The target is 7,8-dihydroneopterin aldolase from Cryptobacteroides.

Target sequence: MDINIEMNAAGTTDIVCGKGILELEGMEFHAFHGCLPHEKSTGNLYTVDFRAVLDMKAAALSDSLEDALDYGKVYEVICREMEVHSDLLEHLAGRIVNALAEAFPELEDFSVRVSKRRPPVRGVAAWSRVTMFHGSAPQPGQATELCTARKRHQRQAASEEGSEIGR

Starting binder sequence: SEERREEIIEILEELLRALKKRLAESTDEELASALEIMIYLVQRYRDLVRNGQDGENALREARNMFKHVLKYFDEEIRELFERLFRLG

Predicted complex (target, then binder):
Amino acid sequence: MDINIEMNAAGTTDIVCGKGILELEGMEFHAFHGCLPHEKSTGNLYTVDFRAVLDMKAAALSDSLEDALDYGKVYEVICREMEVHSDLLEHLAGRIVNALAEAFPELEDFSVRVSKRRPPVRGVAAWSRVTMFHGSAPQPGQATELCTARKRHQRQAASEEGSEIGR
Amino acid sequence: SEERREEIIEILEELLRALKKRLAESTDEELASALEIMIYLVQRYRDLVRNGQDGENALREARNMFKHVLKYFDEEIRELFERLFRLG
Repeated sequence: MDINIEMNAAGTTDIVCGKGILELEGMEFHAFHGCLPHEKSTGNLYTVDFRAVLDMKAAALSDSLEDALDYGKVYEVICREMEVHSDLLEHLAGRIVNALAEAFPELEDFSVRVSKRRPPVRGVAAWSRVTMFHGSAPQPGQATELCTARKRHQRQAASEEGSEIGR
Repeated sequence: SEERREEIIEILEELLRALKKRLAESTDEELASALEIMIYLVQRYRDLVRNGQDGENALREARNMFKHVLKYFDEEIRELFERLFRLG
């Protein structure tokens, strides 16, 4: 969160803030996504992380819930999507992004990261993970990237190896 | 009742200790996955019971998972789950 505080002429503190980052991280689920029979019968553990860039000035000044993003509703949207089966992590992440974009049309820039615990690969991997972005590509050298073009590159790289199982 | 709630919490704590011990001994990825899922479900139910919240859905999920994975469990763990499901 990037908040600047300035004194005004009345001797009170005004908060002058631009865009900030709101995160809801480590949302845990037991769910049945994936292509394999055991994934559909016993499931896997998942973690979902949400990160949004938004204008926080009103909420920072008012201390009013009406001026803040309702992250309880963010959680409930994600819960709903996690209950509906997807074979691929990319498809699941895409459904979550679309559902959030529809529920919160005011969100211009956000990302969702979906992590599957102990994915079914030949060896041992702690997680397989997809991060999907909604919003504009960041300007070079000025901002952290929120770009869908990188998701396409990451999927292409995964499909060229046995790690394609990282669903 | 508070007595039933306390008894359920005691069973859940003993169950978590047994499951975590079994996980630490495991070298089989399928067993480790089943144990981690079961630990997650048991912990979630315990937290709901501790907070006085409705745990019916969480208990049902634990019972359903138990049916799928009971073949991995020894008699001690199986009996703890059966006691839990009778009380919950």

Every structure and every effect on binding described here comes from computation and is at best a reasonable guess, since nothing has been measured.

What happens when the starting binder, our first reference, receives E29F+M65E? Predicted binding is greatly reduced. On binder helix 2, E29 forms a salt bridge with target R118 and touches V124, whereas phenylalanine only rests against R118. On helix 3, E65 keeps the methionine's contact with target T42 and adds H30, but binder H68 leaves T42. The lost charge pair may matter, though neither replacement is tested alone.

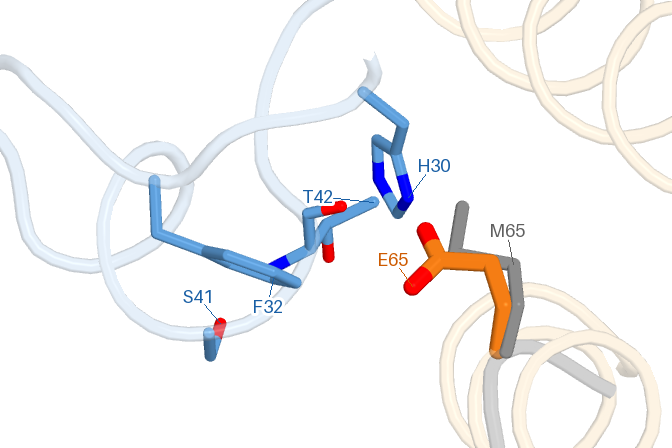
M65E near target H30, F32, S41 and T42, with the old side chain in gray, the new one in orange and target residues in blue. These views use one predicted model apiece and draw its polar contacts as dashes; the discussion ignores those that don't recur across predictions.

How does S33E+V69I, on helices 2 and 3, compare with the reference? It is predicted to bind much worse. Binder S33 grazes target R118, while E33 finds no steady partner, and position 69 trades a faint contact with target T42 for one with S41. The binder shifts and forms new salt bridges to target E28 and E83, but loses those from its own E29 to R118 and E36 to R117. The new pairs apparently do not compensate.

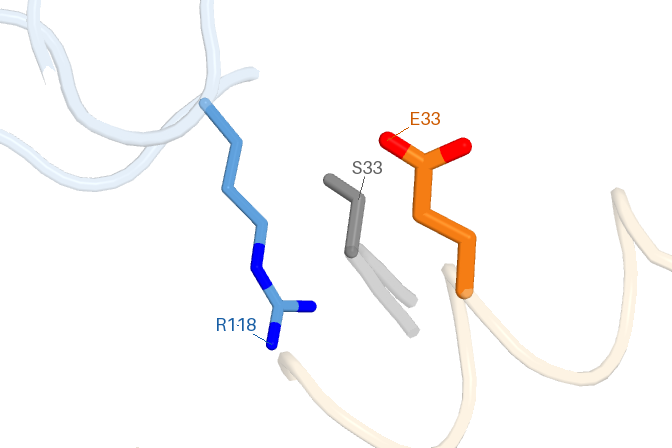
S33E beside target R118.

What does E61N do on helix 3? Predicted affinity is lower. Binder E61 has no steady target contact, and the asparagine only brushes target H30. The replacement removes a negative charge, but the contacts do not explain the decline.

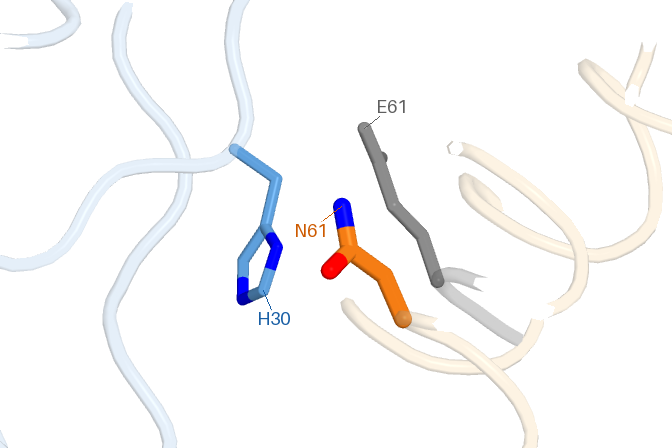
E61N beside target H30.

What is the effect of S33Q on helix 2? Predicted binding is essentially unchanged. The longer, neutral glutamine hydrogen-bonds to target N44, where serine only grazes R118. Meanwhile, binder L41 loses contact with target H30, so gain and loss may cancel. The reference keeps its serine.

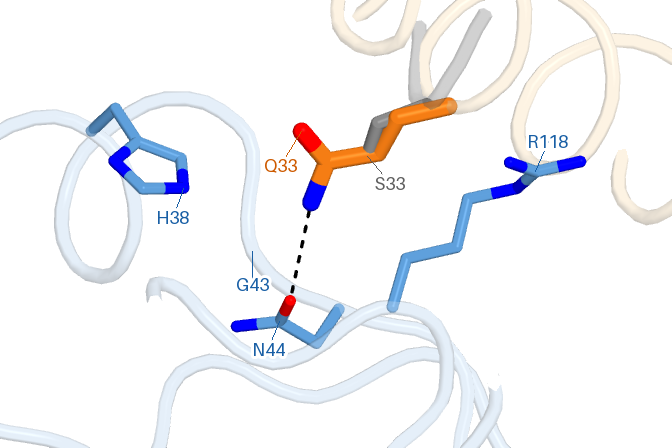
S33Q with target H38, G43, N44 and R118.

How does the helix 2 variant E29N+Y40R fare? It is a poorer predicted binder. Binder Y40 lies against target E28, F29, H30 and L45 and hydrogen-bonds to the backbone of E28. Arginine forms a salt bridge with E28 and still touches L45, but gives up the rest. Neutral N29 loses the salt bridge to target R118 and only skims that loop. Either loss could outweigh the gains, which include packing of binder A32 on R118 and I37 on N44.

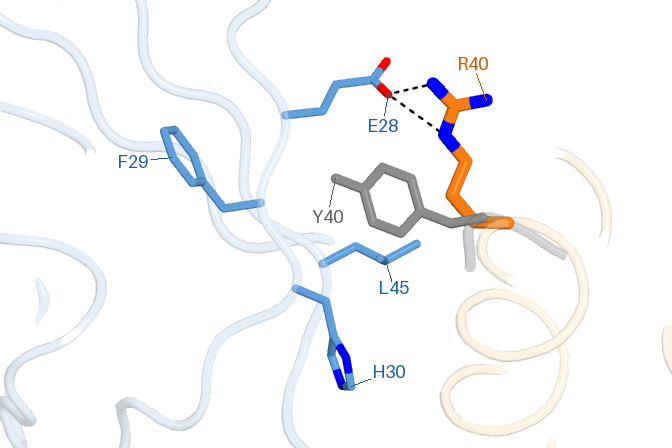
Y40R with target E28, F29, H30 and L45.

What follows from E36V, also on helix 2? The replacement is predicted to be strongly deleterious. Binder E36 forms salt bridges with both R117 and R118 of the target. Valine, short and uncharged, settles against target L45 and P120 instead. The pose shifts, binder E29 lets go of R118 and V124, and Y40 loses its hydrogen bond. This suggests that the glutamate helps position the whole helix.

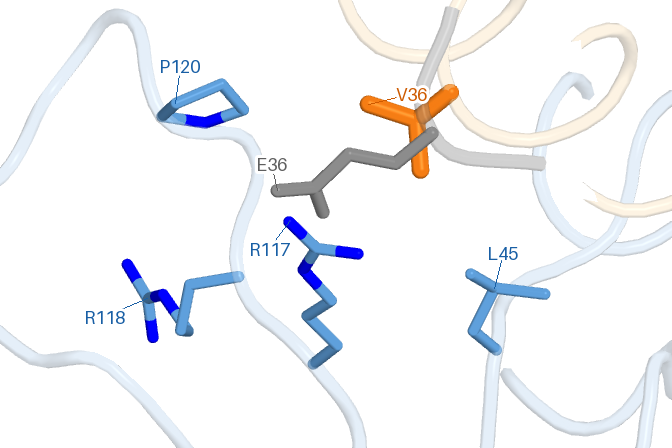
E36V with target L45, R117, R118 and P120.

Where does E29N+E36Q leave the design? Predicted binding is reduced. Binder Q36 has roughly the shape of glutamate and still lies against target R117 and R118, but forms no salt bridges. N29 now touches target P120 and hydrogen-bonds to the backbone of V121. Other contacts appear, including binder E30 against target H38, while Y40 loses its hold on E28 and F29. Shape and hydrogen bonding seem unable to stand in for the two negative charges.

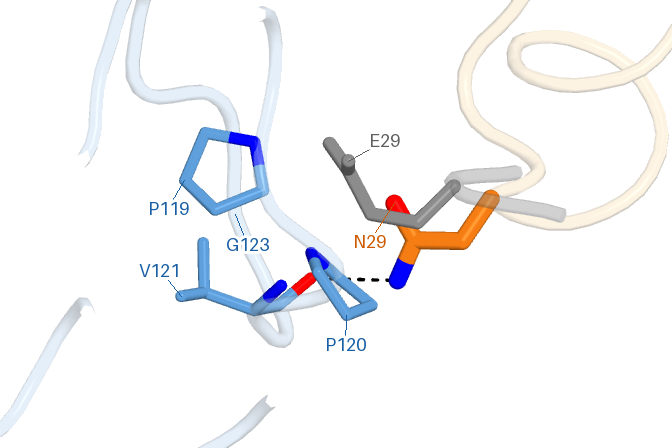
E29N with target P119, P120, V121 and G123, showing the old binder laid onto the new pose.

What comes of changing two helix 2 neighbours with Y40R+L41V? Predicted affinity is far lower. In the reference, both residues rest on target H30, and the tyrosine also covers E28, F29 and L45. The variant cannot be placed reliably on the target, so its contacts are unknown. Exchanging a flat ring for a flexible, charged chain while shortening the leucine plausibly dismantles this patch.

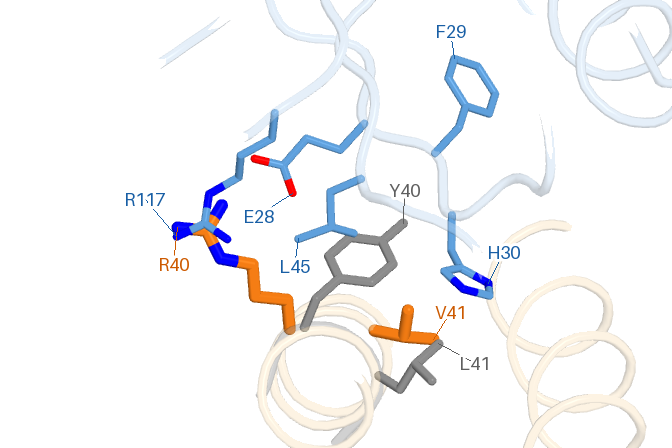
Y40R+L41V with target E28, F29, H30, L45 and R117.

How is binding affected by E36R? This variant is predicted to bind far worse, and no dependable binding arrangement emerges. A positive side chain replaces the binder glutamate that pairs with target R117 and R118. Repulsion is a likely contributor, on top of the lost attraction that may also explain the valine result.

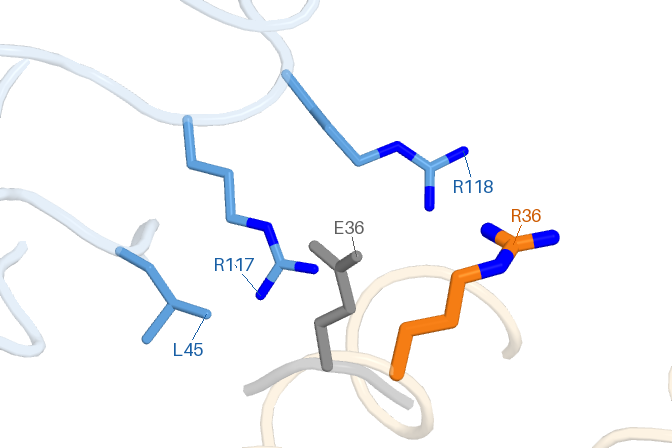
E36R with target L45, R117 and R118.

What about A32Q+M65H, on helices 2 and 3? Predicted binding is sharply reduced. Binder A32 hardly reaches target R118, whereas glutamine lies against it and adds a hydrogen bond. At position 65, methionine's packing against target T42 dwindles to a faint touch with histidine. Both variants that put a polar residue here do badly, hinting at a preference for a flexible, nonpolar chain, but each carries a second replacement.

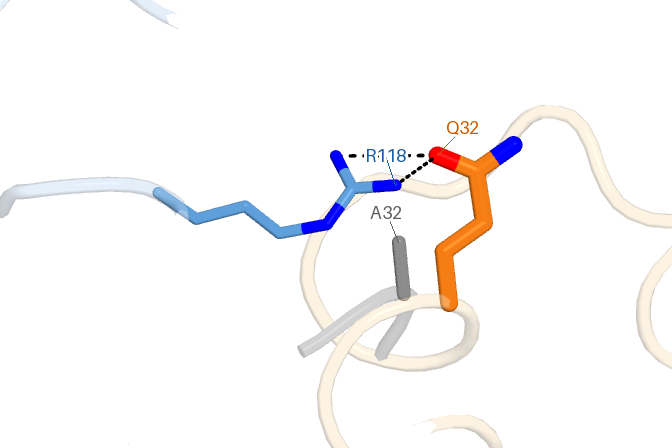
A32Q beside target R118.

How does helix 2 respond to S33A+E36P? The result is a much poorer predicted binder, with no trustworthy placement on the target. Alanine removes the hydroxyl from a binder serine that has only a marginal contact with target R118. Proline removes the salt bridges to R117 and R118 and, lacking a backbone NH, tends to disrupt helices. It is the likelier cause, although this pair cannot establish that.

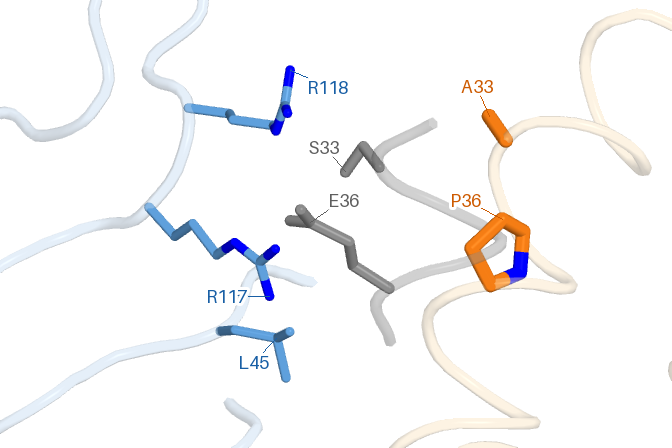
S33A+E36P with target L45, R117 and R118.

What does E29D+I37Y bring on the same helix? The pair is predicted to be highly deleterious, and the position of the binder becomes uncertain. Aspartate keeps the charge of binder E29 but has less reach toward target R118. Binder I37 fits against target H30 and L45, where a bulky tyrosine may lack room. Either change could be responsible.

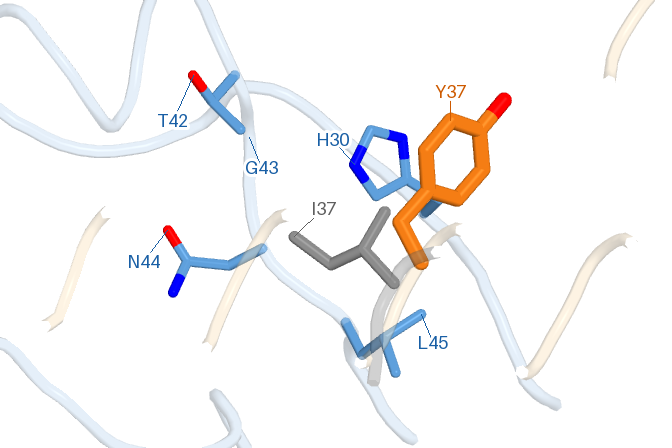
I37Y with target H30, T42, G43, N44 and L45.

What happens with I37A alone? Predicted affinity is much lower, and again there is no convincing pose. Alanine suits a helix, but its methyl group probably cannot fill the space that the binder's isoleucine occupies against target H30 and L45. Together with the tyrosine variant, this suggests a site that needs a nonpolar side chain of the right size.

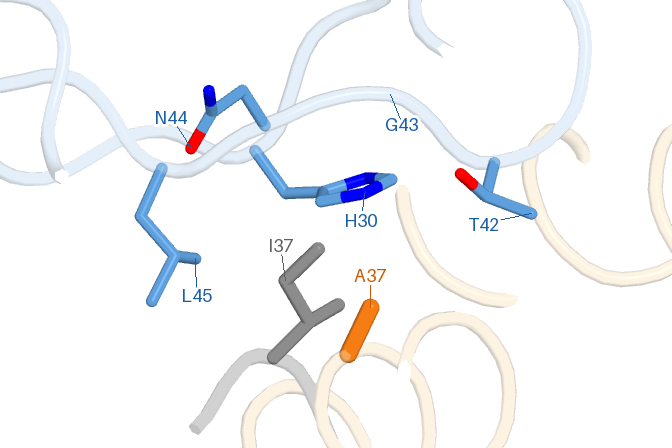
I37A with target H30, T42, G43, N44 and L45.

How does A34M+Q43R on helix 2 compare? Predicted binding is improved, and this variant becomes the reference. Neither original residue has a steady target contact, nor does M34. Binder R43, however, forms a salt bridge with target E28, and here Y40 is still present. Binder A32 and S33 also settle against target R118, and E36 against R117. The new charge pair is a plausible explanation, but an indirect effect of the methionine cannot be excluded.

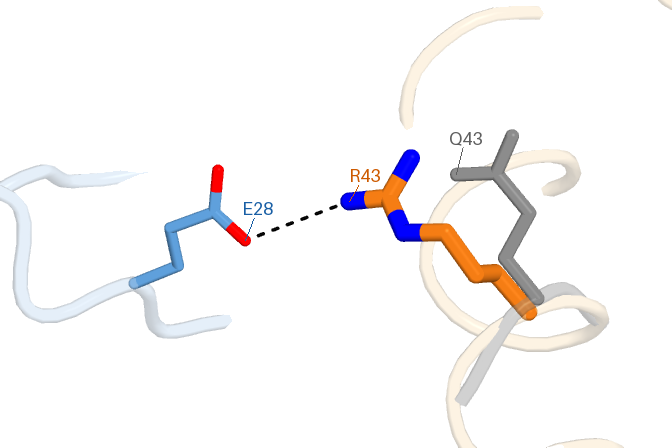
Q43R beside target E28.

What does E30R do when added to this reference? The variant is predicted to bind better and becomes the reference in turn, carrying A34M+Q43R with it. Binder E30, on helix 2, has no steady target partner. Arginine reaches H38 on a target helix, lying against it and forming a hydrogen bond. Its length and hydrogen-bond donors probably let it extend the interface while leaving the existing core in place.

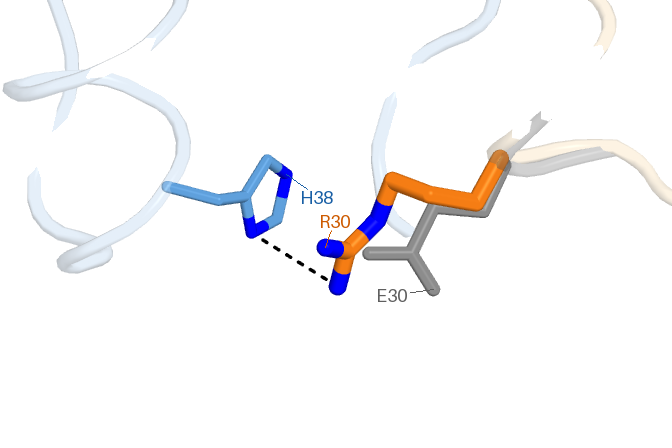
E30R beside target H38.

What is the result of N57R on helix 3? The replacement is predicted to be neutral. Binder N57 has no steady target contact, while arginine forms a salt bridge with target E83. A charge pair outside the main patch may gain little over contact with water, but the contacts alone do not settle this. The reference retains N57.

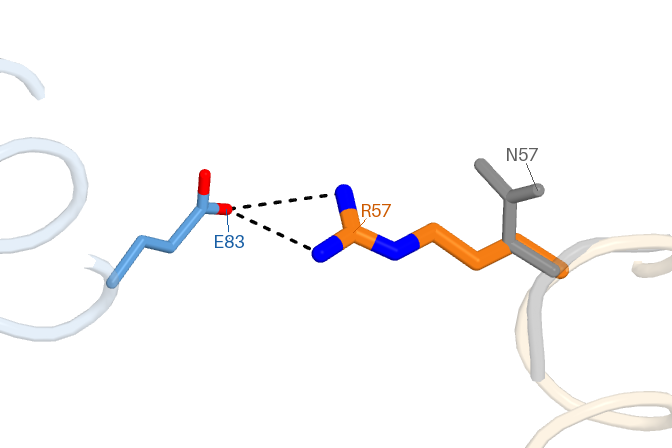
N57R beside target E83.

The best design overall carries E30R+A34M+Q43R. It is a better predicted binder than the starting design, and its interface is modelled with confidence. The salt bridge from binder R43 to target E28 is not among its steady contacts, so the reason for the gain from A34M+Q43R remains open.

Final binder sequence: SEERREEIIEILEELLRALKKRLAESTDERLASMLEIMIYLVRRYRDLVRNGQDGENALREARNMFKHVLKYFDEEIRELFERLFRLG

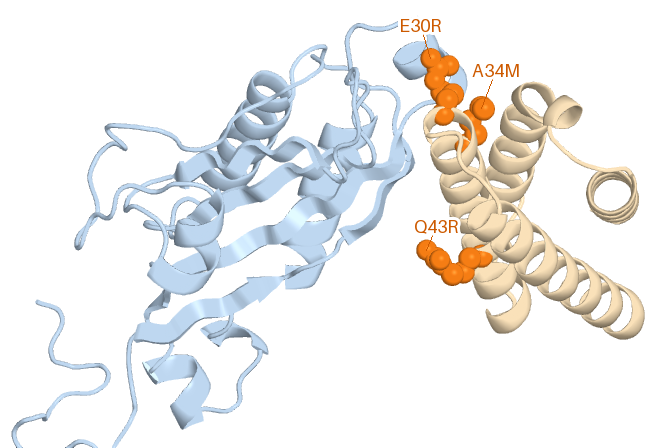
The whole final complex, with the target in pale blue, the binder in pale orange and the side chains that differ from the start as orange spheres.

For this target, the predictions favor an interface carried mainly by binder helix 2, with acidic side chains facing target R117 and R118. Glutamate at binder position 36 has the clearest support. Glutamate also appears preferable at 29, though it is only ever replaced alongside another residue.

Next to these charges, the predictions favor a medium-sized nonpolar residue, I37, against target H30 and L45. Paired replacements also support keeping the aromatic Y40 across target E28, F29, H30 and L45, with L41 beside it and M65 against target T42. Binder H68 touches T42 as well but is never varied. Additions that suit this core are arginine at 30, reaching target H38, and M34 with R43 as a pair.

The predictions argue against neutralizing or reversing the charge at binder position 36, putting proline there, shrinking I37 and probably enlarging it. They also favor keeping E61, despite its lack of steady contacts. An extra hydrogen bond or salt bridge does not by itself ensure better predicted binding, especially when the variant gives up established contacts.